Q: I have two sequences here. What are they, and where do they meet?
Target, an Imm-5-like domain-containing protein (possibly one domain of it): MDEITFELSTNTKQRDLLRWAMDCAYHVLTFYEEEYPNDKRPRAAIEAGGKWLNNEITVSEARSLAFKAHAAAREAKNEQAIFVARSAGHTAATVHVKTHAVHAANYALRVFDYSEKEKEKERIWQYERLLKIIKKTID
Starting binder, a 92-residue minibinder: NDDEDDDEDDEDDAESQAEYRKKFLKTMKLESEVMRLIKKAPPSELKKVLKKIKKKLKKFRKKYPDQNGPVKEILEDAEARIKRRLERARSQ

A model of the two together, with the target as the first chain:
């Protein structure tokens, strides 16, 4: 990720970083689910963020779902799917340690390693998404 | 590597912002170094690159035997990527 987005994230509170990580991972989730349509572990890890925000699950439950997403990454055979699963795992981990959010975003960017142009578009989208989340919270 | 590790203490917000920034930048430098090494390696050098990645991962596991996180992930994913490239080279 670029320096501007990283620095913005360091001044962002954990709940907003979790929402941002979820948006980053959801944005690329199709790259996993097209390859593994019957494996919902990455999706479940991203959903853990929302469930925790709604007081539906515990930190421990979110950590368990994070580990299952990382297991999916170790099992995947293509790099885009690996990076989506890693992004999803770090999203769930943001529930208990906010610094996971930047890794969720970075892994989502790596889905676009095949094209610097597409990766730059995604980088801009991630930055604008974080700004939108922060602005909504202030309101 | 599964979810039985309920007592694991991951990094929390008590870490200073400067330490967090330093840690993140160091992790991103490792990621860039590993990507460059794999990208520049001709097929004849893939086994040498794999040995280098395995050595780094062995060192990391020895120093931090219970730690997960992005450094371990970068090295494990790099190992898997090189192994797949070697397998494709044998099949051709």
């Amino acid at each position: 990720m670029d320096e501007i987005t990283f620095e913005l994230s360091t001044n962002t509170k954990q709940r907003d970083l979790l929402r941002w990580a979820m948006d980053c991972a959801y944005h690329v989730l199709t790259f996993y689910e097209e390859e593994y349509p019957n494996d919902k572990r990455p999706r479940a890890a991203i959903e853990a963020g929302g469930k925790w925000l709604n007081n539906e699950i515990t930190v421990s439950e979110a950590r368990s779902l994070a580990f299952k997403a990382h297991a999916a990454a170790r099992e995947a055979k293509n790099e885009q799917a690996i990076f989506v699963a890693r992004s999803a795992g770090h999203t769930a981990a943001t529930v208990h340690v906010k610094t996971h959010a930047v890794h969720a975003a970075n892994y989502a960017l790596r889905v676009f390693d095949y094209s610097e142009k597409e990766k730059e578009k995604e980088r801009i989208w991630q930055y604008e998404r974080l700004l939108k989340i922060i602005k909504k919270t202030i309101d | 590597n599964d979810d039985e590790d309920d007592d694991e203490d991951d990094e929390d917000d008590a870490e200073s912002q400067a330490e967090y920034r330093k840690k993140f930048l160091k992790t991103m430098k490792l990621e860039s170094e590993v990507m460059r090494l794999i990208k520049k390696a001709p097929p004849s050098e893939l086994k040498k690159v794999l040995k280098k990645i395995k050595k780094k991962l062995k060192k990391f596991r020895k120093k931090y035997p219970d730690q997960n996180g992005p450094v371990k992930e970068i090295l494990e994913d790099a190992e898997a990527r090189i192994k797949r490239r070697l397998e494709r080279a044998r099949s051709q």

A: The modelled site is mostly helical on the target, with the loop residues M1 and K77 at its edges. Two binder helices cover it. On helix 1, Y20 and F24 lie against a largely nonpolar patch that includes the target's F6 and V102, R21 pairs with the target's E7, and E31 pairs with its R110. On helix 3, E73 hydrogen-bonds to the target's H90 and Y107, D77 pairs with its R86, and R81 and R84 both pair with its E79. All of this, structures and binding effects alike, is computed, and only experiments could confirm it. Each round mutates the best design so far, which I call the parent.

Q: The first round is N1A/D77K/R81K. N1 sits in a loop with no steady contact. D77 forms a salt bridge with the target's R86, and R81 forms one with E79. What happens?

A: Predicted binding is sharply reduced, so the starting design remains the parent. The model finds no pose it can trust, which leaves no new contacts to read. A likely factor is D77K, which puts a positive charge where a negative one faced the target's R86, though the three mutations are not separated.

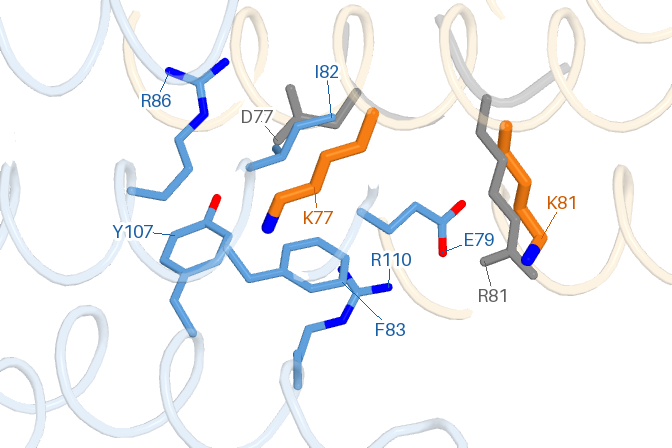
Close-up of D77K and R81K laid onto the parent's pose, with the old side chains in gray, the new ones in orange and the target's E79, I82, F83, R86, Y107 and R110 in blue. Throughout, dashed lines are the polar contacts of just the one model drawn; some don't hold up in repeat predictions, and the text doesn't count them.

Q: Next is R21K/L25F/T27L, all on helix 1. R21 lies against the target's F6 and pairs with E7, L25 has no steady contact, and T27 only grazes H103. Does this help?

A: Yes, predicted binding is improved, and all three mutations carry forward into a new parent. K21 now pairs with both E3 and E7 of the target and still lies against F6. F25 reaches D2, E3 and F6, while L27 does no more than T27 did. The pose also shifts, costing Y20 its contact with V102. The gain probably reflects a positive charge kept near two acids and a new aromatic surface beside F6, but the round can't divide the credit.

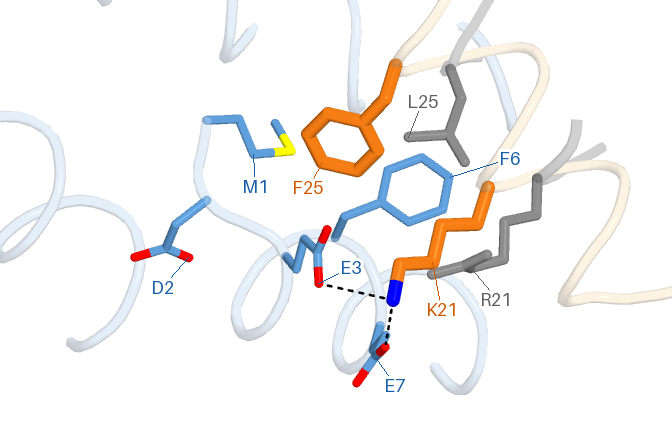
Close-up of R21K and L25F with the target's M1, D2, E3, F6 and E7.

Q: What if both of those contact positions become tyrosine, as K21Y/F25Y? K21 pairs with the target's E3 and E7, and F25 covers D2, E3 and F6.

A: Predicted binding is sharply reduced, and the parent stands. No reliable pose emerges, so the new contacts are unknown. Tyrosine at 21 has no positive charge to offer the two acids, which may be part of the problem. The effect of F25Y can't be told apart from it.

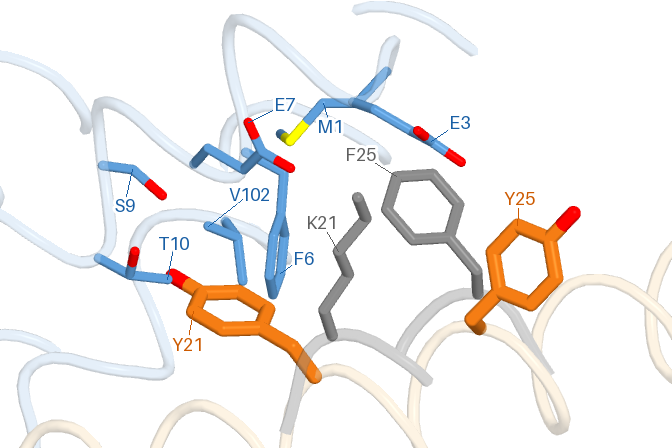
Close-up of K21Y and F25Y laid onto the parent's pose, with the target's M1, E3, F6, E7, S9, T10 and V102.

Q: Now E31M/M35A/R81P. On helix 1, E31 pairs with the target's R110 and M35 just brushes it. On helix 3, R81 pairs with E79. How does this trio fare?

A: Badly: predicted binding is sharply reduced, and the parent is kept. Again the model commits to no pose. Proline tends to disrupt a helix, and R81P places one within helix 3, so that is a reasonable suspect. Losing the charge of E31 is another, and the round doesn't choose between them.

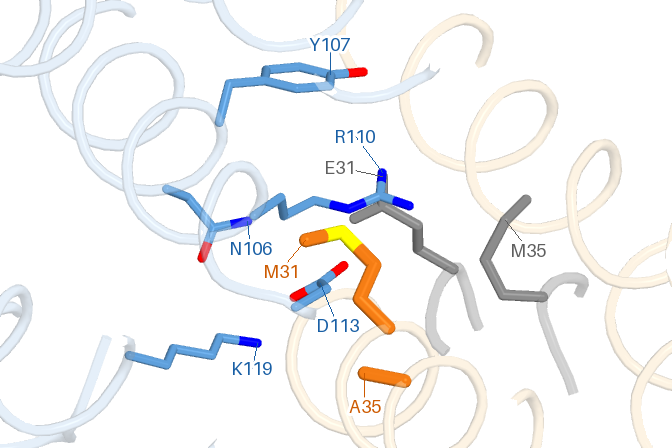
Close-up of E31M and M35A with the target's N106, Y107, R110, D113 and K119.

Q: The following round is F25V/E31A. F25 lies over the target's D2, E3 and F6, and E31 holds its salt bridge with R110. Can smaller side chains serve?

A: Not in this pairing. Predicted binding is sharply reduced, the parent is unchanged, and the pose is too uncertain to interpret. Valine offers less surface than phenylalanine, and alanine has no charge for R110, so both changes probably remove something useful. Their shares are unknown.

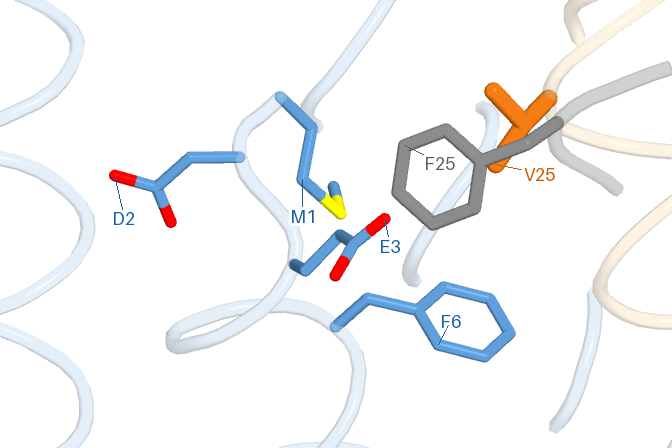
Close-up of F25V laid onto the parent's pose, with the target's M1, D2, E3 and F6.

Q: Then comes Y20F/F25Y/E31M. Y20 touches the target's F6, T10 and T99, F25 touches D2, E3 and F6, and E31 pairs with R110. Two of the three keep an aromatic ring. Is that enough?

A: It isn't, since predicted binding is sharply reduced and the parent stays. No dependable pose is found. E31M removes the negative charge facing the target's R110, which may contribute, but the two ring changes came with it and can't be cleared or blamed.

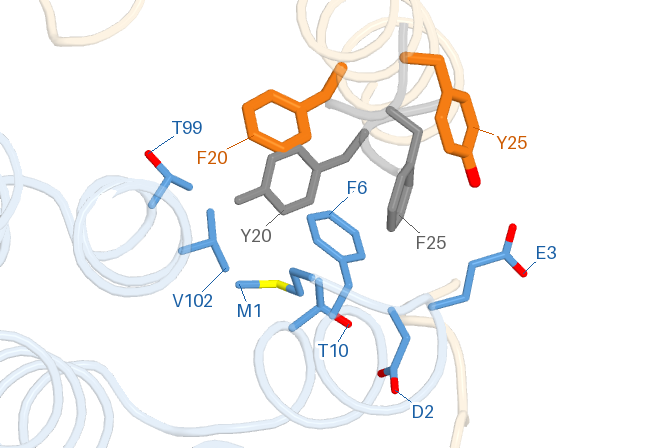
Close-up of Y20F and F25Y laid onto the parent's pose, with the target's M1, D2, E3, F6, T10, T99 and V102.

Q: What about M28Q/N68E? M28, on helix 1, rests against the target's N106. N68, on helix 3, has no steady contact.

A: Predicted binding is improved, and both mutations join the parent. The side chain of Q28 hydrogen-bonds to N106 and to the backbone of the target's M1, while the backbone of Q28 bonds to R110. Nearby, S32 gains a hydrogen bond to R110, and M35 now meets F83 and R110. E68 still touches nothing. A polar side chain probably suits the polar N106 better than methionine does, though N68E isn't tested alone.

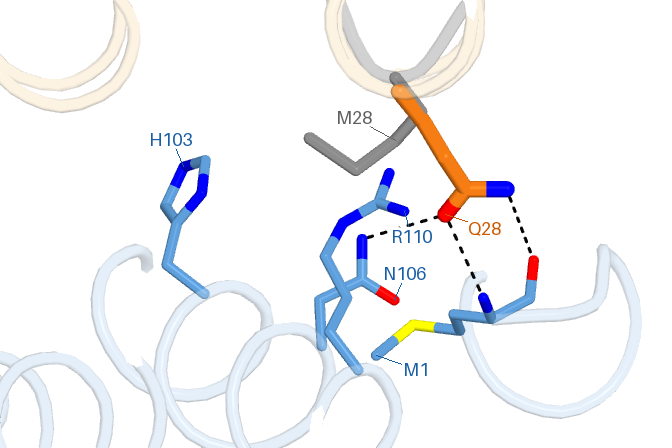
Close-up of M28Q with the target's M1, H103, N106 and R110.

Q: Next, N1M/Y20L. N1 remains without a steady contact, and Y20 touches the target's F6, T10 and T99.

A: Predicted binding is reduced, clearly but less drastically than in the rounds that lost their pose. The parent holds. L20 keeps only a faint touch on F6, and M1 of the binder gains nothing. S32 loses its bond to R110 and M35 its contact with F83, although F24 and F25 pick up contacts with N106 and M1 of the target. Leucine is smaller than tyrosine and has no ring, which probably explains the thinner contact at 20.

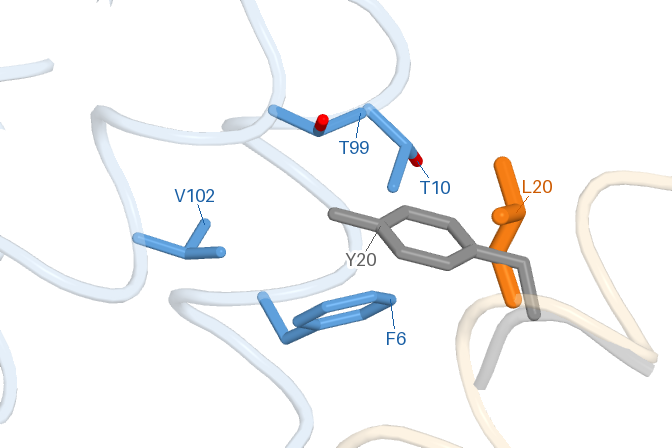
Close-up of Y20L with the target's F6, T10, T99 and V102.

Q: The round after that is F24I/P70Y. F24 sits among the target's M1, F6, V102 and H103, and P70, on helix 3, rests against H103.

A: The modelled interface deteriorates sharply, with no trustworthy pose, and the parent is retained. Isoleucine is nonpolar like phenylalanine but lacks the flat ring, so it may fill this patch less well. P70Y adds bulk near H103 and could matter too.

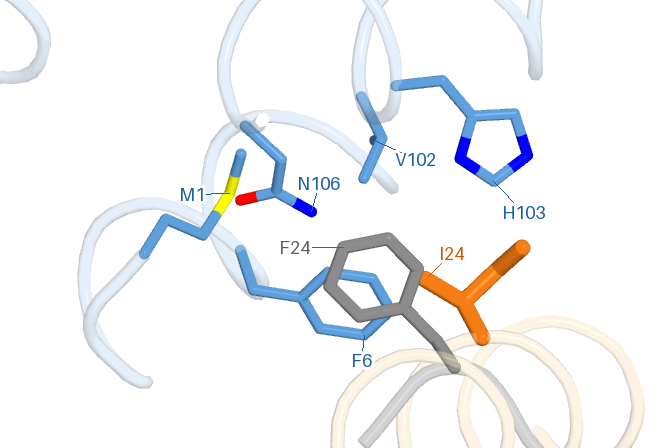
Close-up of F24I with the target's M1, F6, V102, H103 and N106.

Q: And a mutation at that proline alone, P70T?

A: Predicted binding is essentially unchanged, so the parent stays. T70 only skims H103, a weaker contact than before. This single mutation suggests the touch on H103 contributes little.

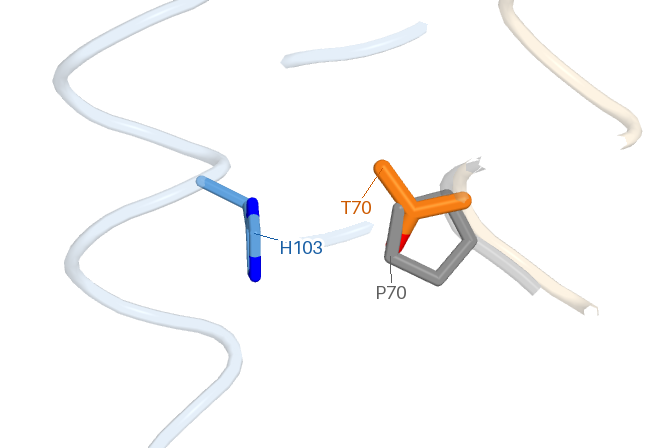
Close-up of P70T with the target's H103.

Q: Now Y20R/E73D. Y20 touches the target's F6, T10 and T99. E73 lies against R86 and H90 and hydrogen-bonds to H90 and Y107.

A: Predicted binding is sharply reduced, and the parent is kept. R20 barely reaches F6 and T99. D73 forms a salt bridge with R86 and keeps its bond to H90, but loses the one to Y107. The pose shifts, and S32 and M35 lose their contacts with R110. Aspartate is shorter than glutamate, which may be why Y107 is lost, while arginine puts a charge beside F6. The two effects can't be separated.

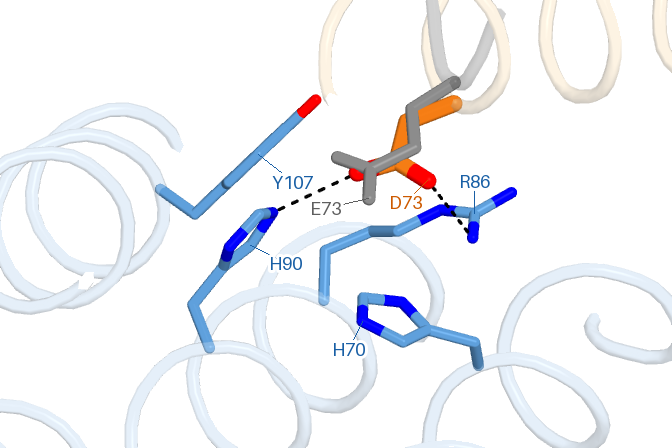
Close-up of E73D with the target's H70, R86, H90 and Y107.

Q: What does F24I/L27Q/E31P do? F24 covers the target's M1, F6, V102 and H103, L27 just grazes H103, and E31 pairs with R110.

A: Predicted binding is sharply reduced, the parent stands, and no pose can be relied on. E31P both removes a charge and sets a proline within helix 1, so it is a strong suspect. F24I is present as well, and this round doesn't isolate it.

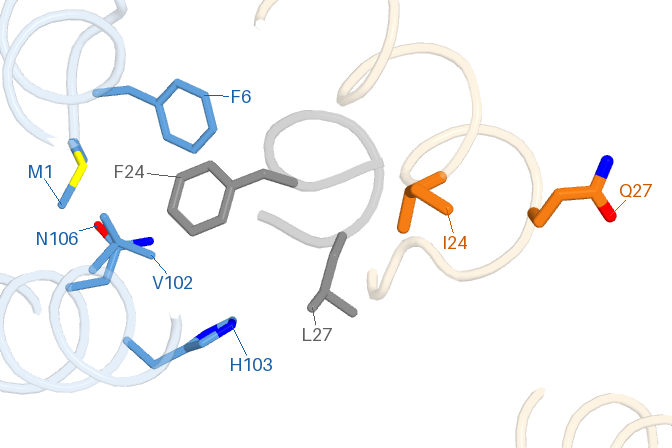
Close-up of F24I and L27Q laid onto the parent's pose, with the target's M1, F6, V102, H103 and N106.

Q: Next, K21L/D77M/R84Y. K21 pairs with the target's E3 and E7. D77 pairs with R86 and touches I82. R84 lies against K77 and hydrogen-bonds to its backbone.

A: The modelled interface deteriorates sharply and offers no clear pose, so the parent remains. All three mutations replace a charged side chain with an uncharged one, and K21 and D77 each lose the charge that faced an opposite one. That is the likeliest reason, with no way to rank the three.

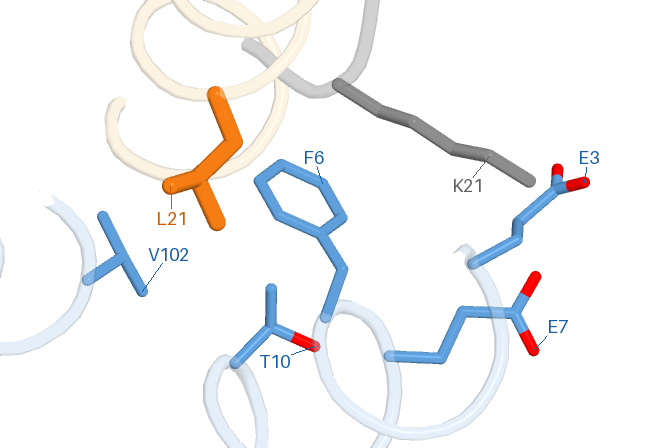
Close-up of K21L with the target's E3, F6, E7, T10 and V102.

Q: What of D2E/R88E, where neither binder residue has a steady contact?

A: Predicted binding is unchanged, and the parent stays. Neither E2 nor E88 finds a contact, which fits positions lying away from the interface.

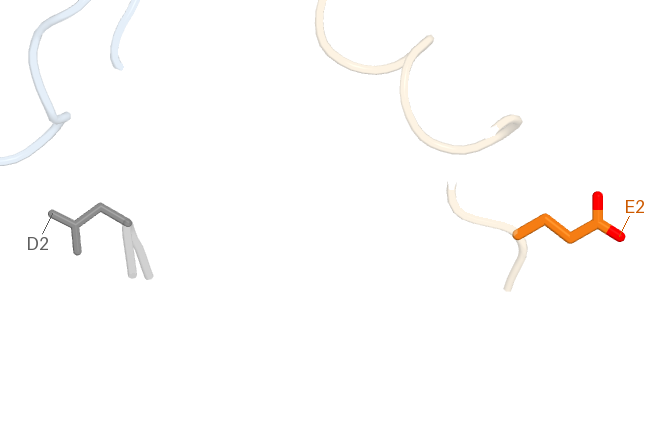
Close-up of D2E, with the old binder laid onto the new pose and no target residue close enough to be drawn.

Q: Then R81I, on its own. R81 lies against the target's E79 and forms a salt bridge with it.

A: Predicted binding is improved, and I81 enters the parent. It gives up the salt bridge but touches both E79 and I82. M35 moves from R110 to E79, and P70 loses H103. Since the mutation stands alone, the gain belongs to it, probably because a nonpolar side chain suits I82.

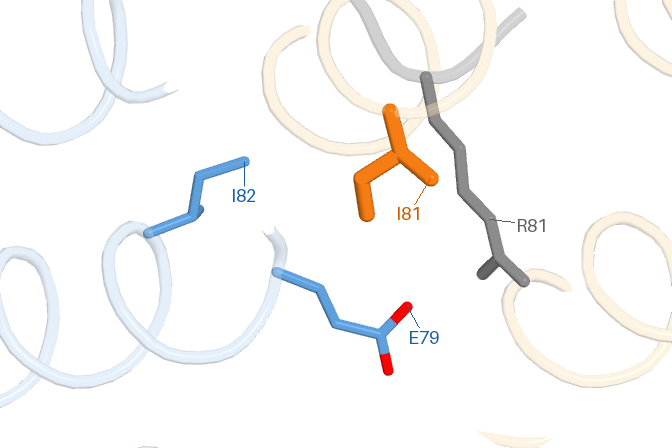
Close-up of R81I with the target's E79 and I82.

Q: And A80Q, beside it on helix 3? A80 only just meets the target's I82.

A: Predicted binding is unchanged, so the parent is kept. Q80 does gain contacts, hydrogen-bonding to the backbone of R74 and A76 and lying against I82. Why these bring no benefit isn't clear from the contacts.

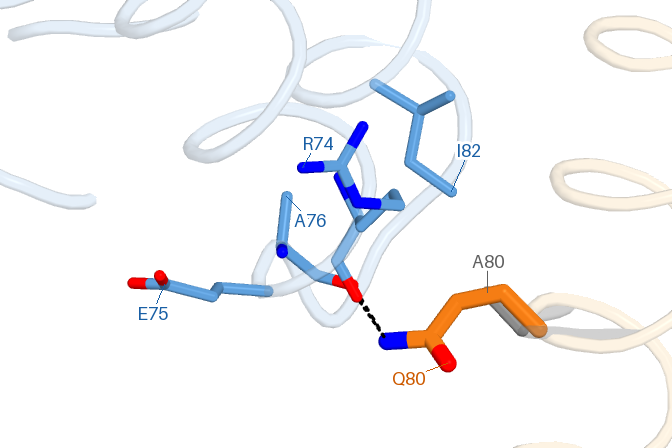
Close-up of A80Q with the target's R74, E75, A76 and I82.

Q: Which design ends up best, then?

A: The parent from the R81I round, which carries R21K/L25F/T27L/M28Q/N68E/R81I. Its predicted binding is far better than that of the starting design, and its modelled interface is confident.
Best design: NDDEDDDEDDEDDAESQAEYKKKFFKLQKLESEVMRLIKKAPPSELKKVLKKIKKKLKKFRKKYPDQEGPVKEILEDAEAIIKRRLERARSQ

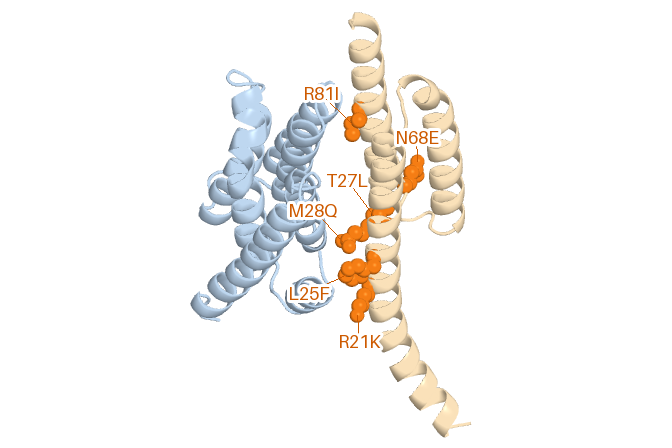
The whole final complex, with the target in pale blue, the binder in pale orange and the side chains that differ from the start as orange spheres.

Q: So what does this target want from a binder?

A: The predictions favor aromatic side chains on helix 1 at 20, 24 and 25, set around the target's F6. Y20 and F24 come through every round unreplaced, and the substitutes tried for them and for F25 all sit in rounds that fall, though always with other mutations. Position 21 favors a positive charge facing E3 and E7, and 31 a negative one facing R110. Position 28 appears to suit a polar glutamine near N106.

On helix 3, the predictions favor acids at 73 and 77, near H90, Y107 and R86, and R84 beside K77. E73's length may matter, but its only test came with Y20R. The clearest lesson is at 81, where isoleucine alone improves on arginine beside I82. Position 70 tolerates threonine, and 80 accepts glutamine without gain.

What to avoid, with the doubt that grouped mutations leave, is reversing or erasing the charges at 21, 31 and 77, shrinking the aromatics, and placing proline within the contact helices. New contacts alone don't guarantee better predicted binding, as A80Q shows.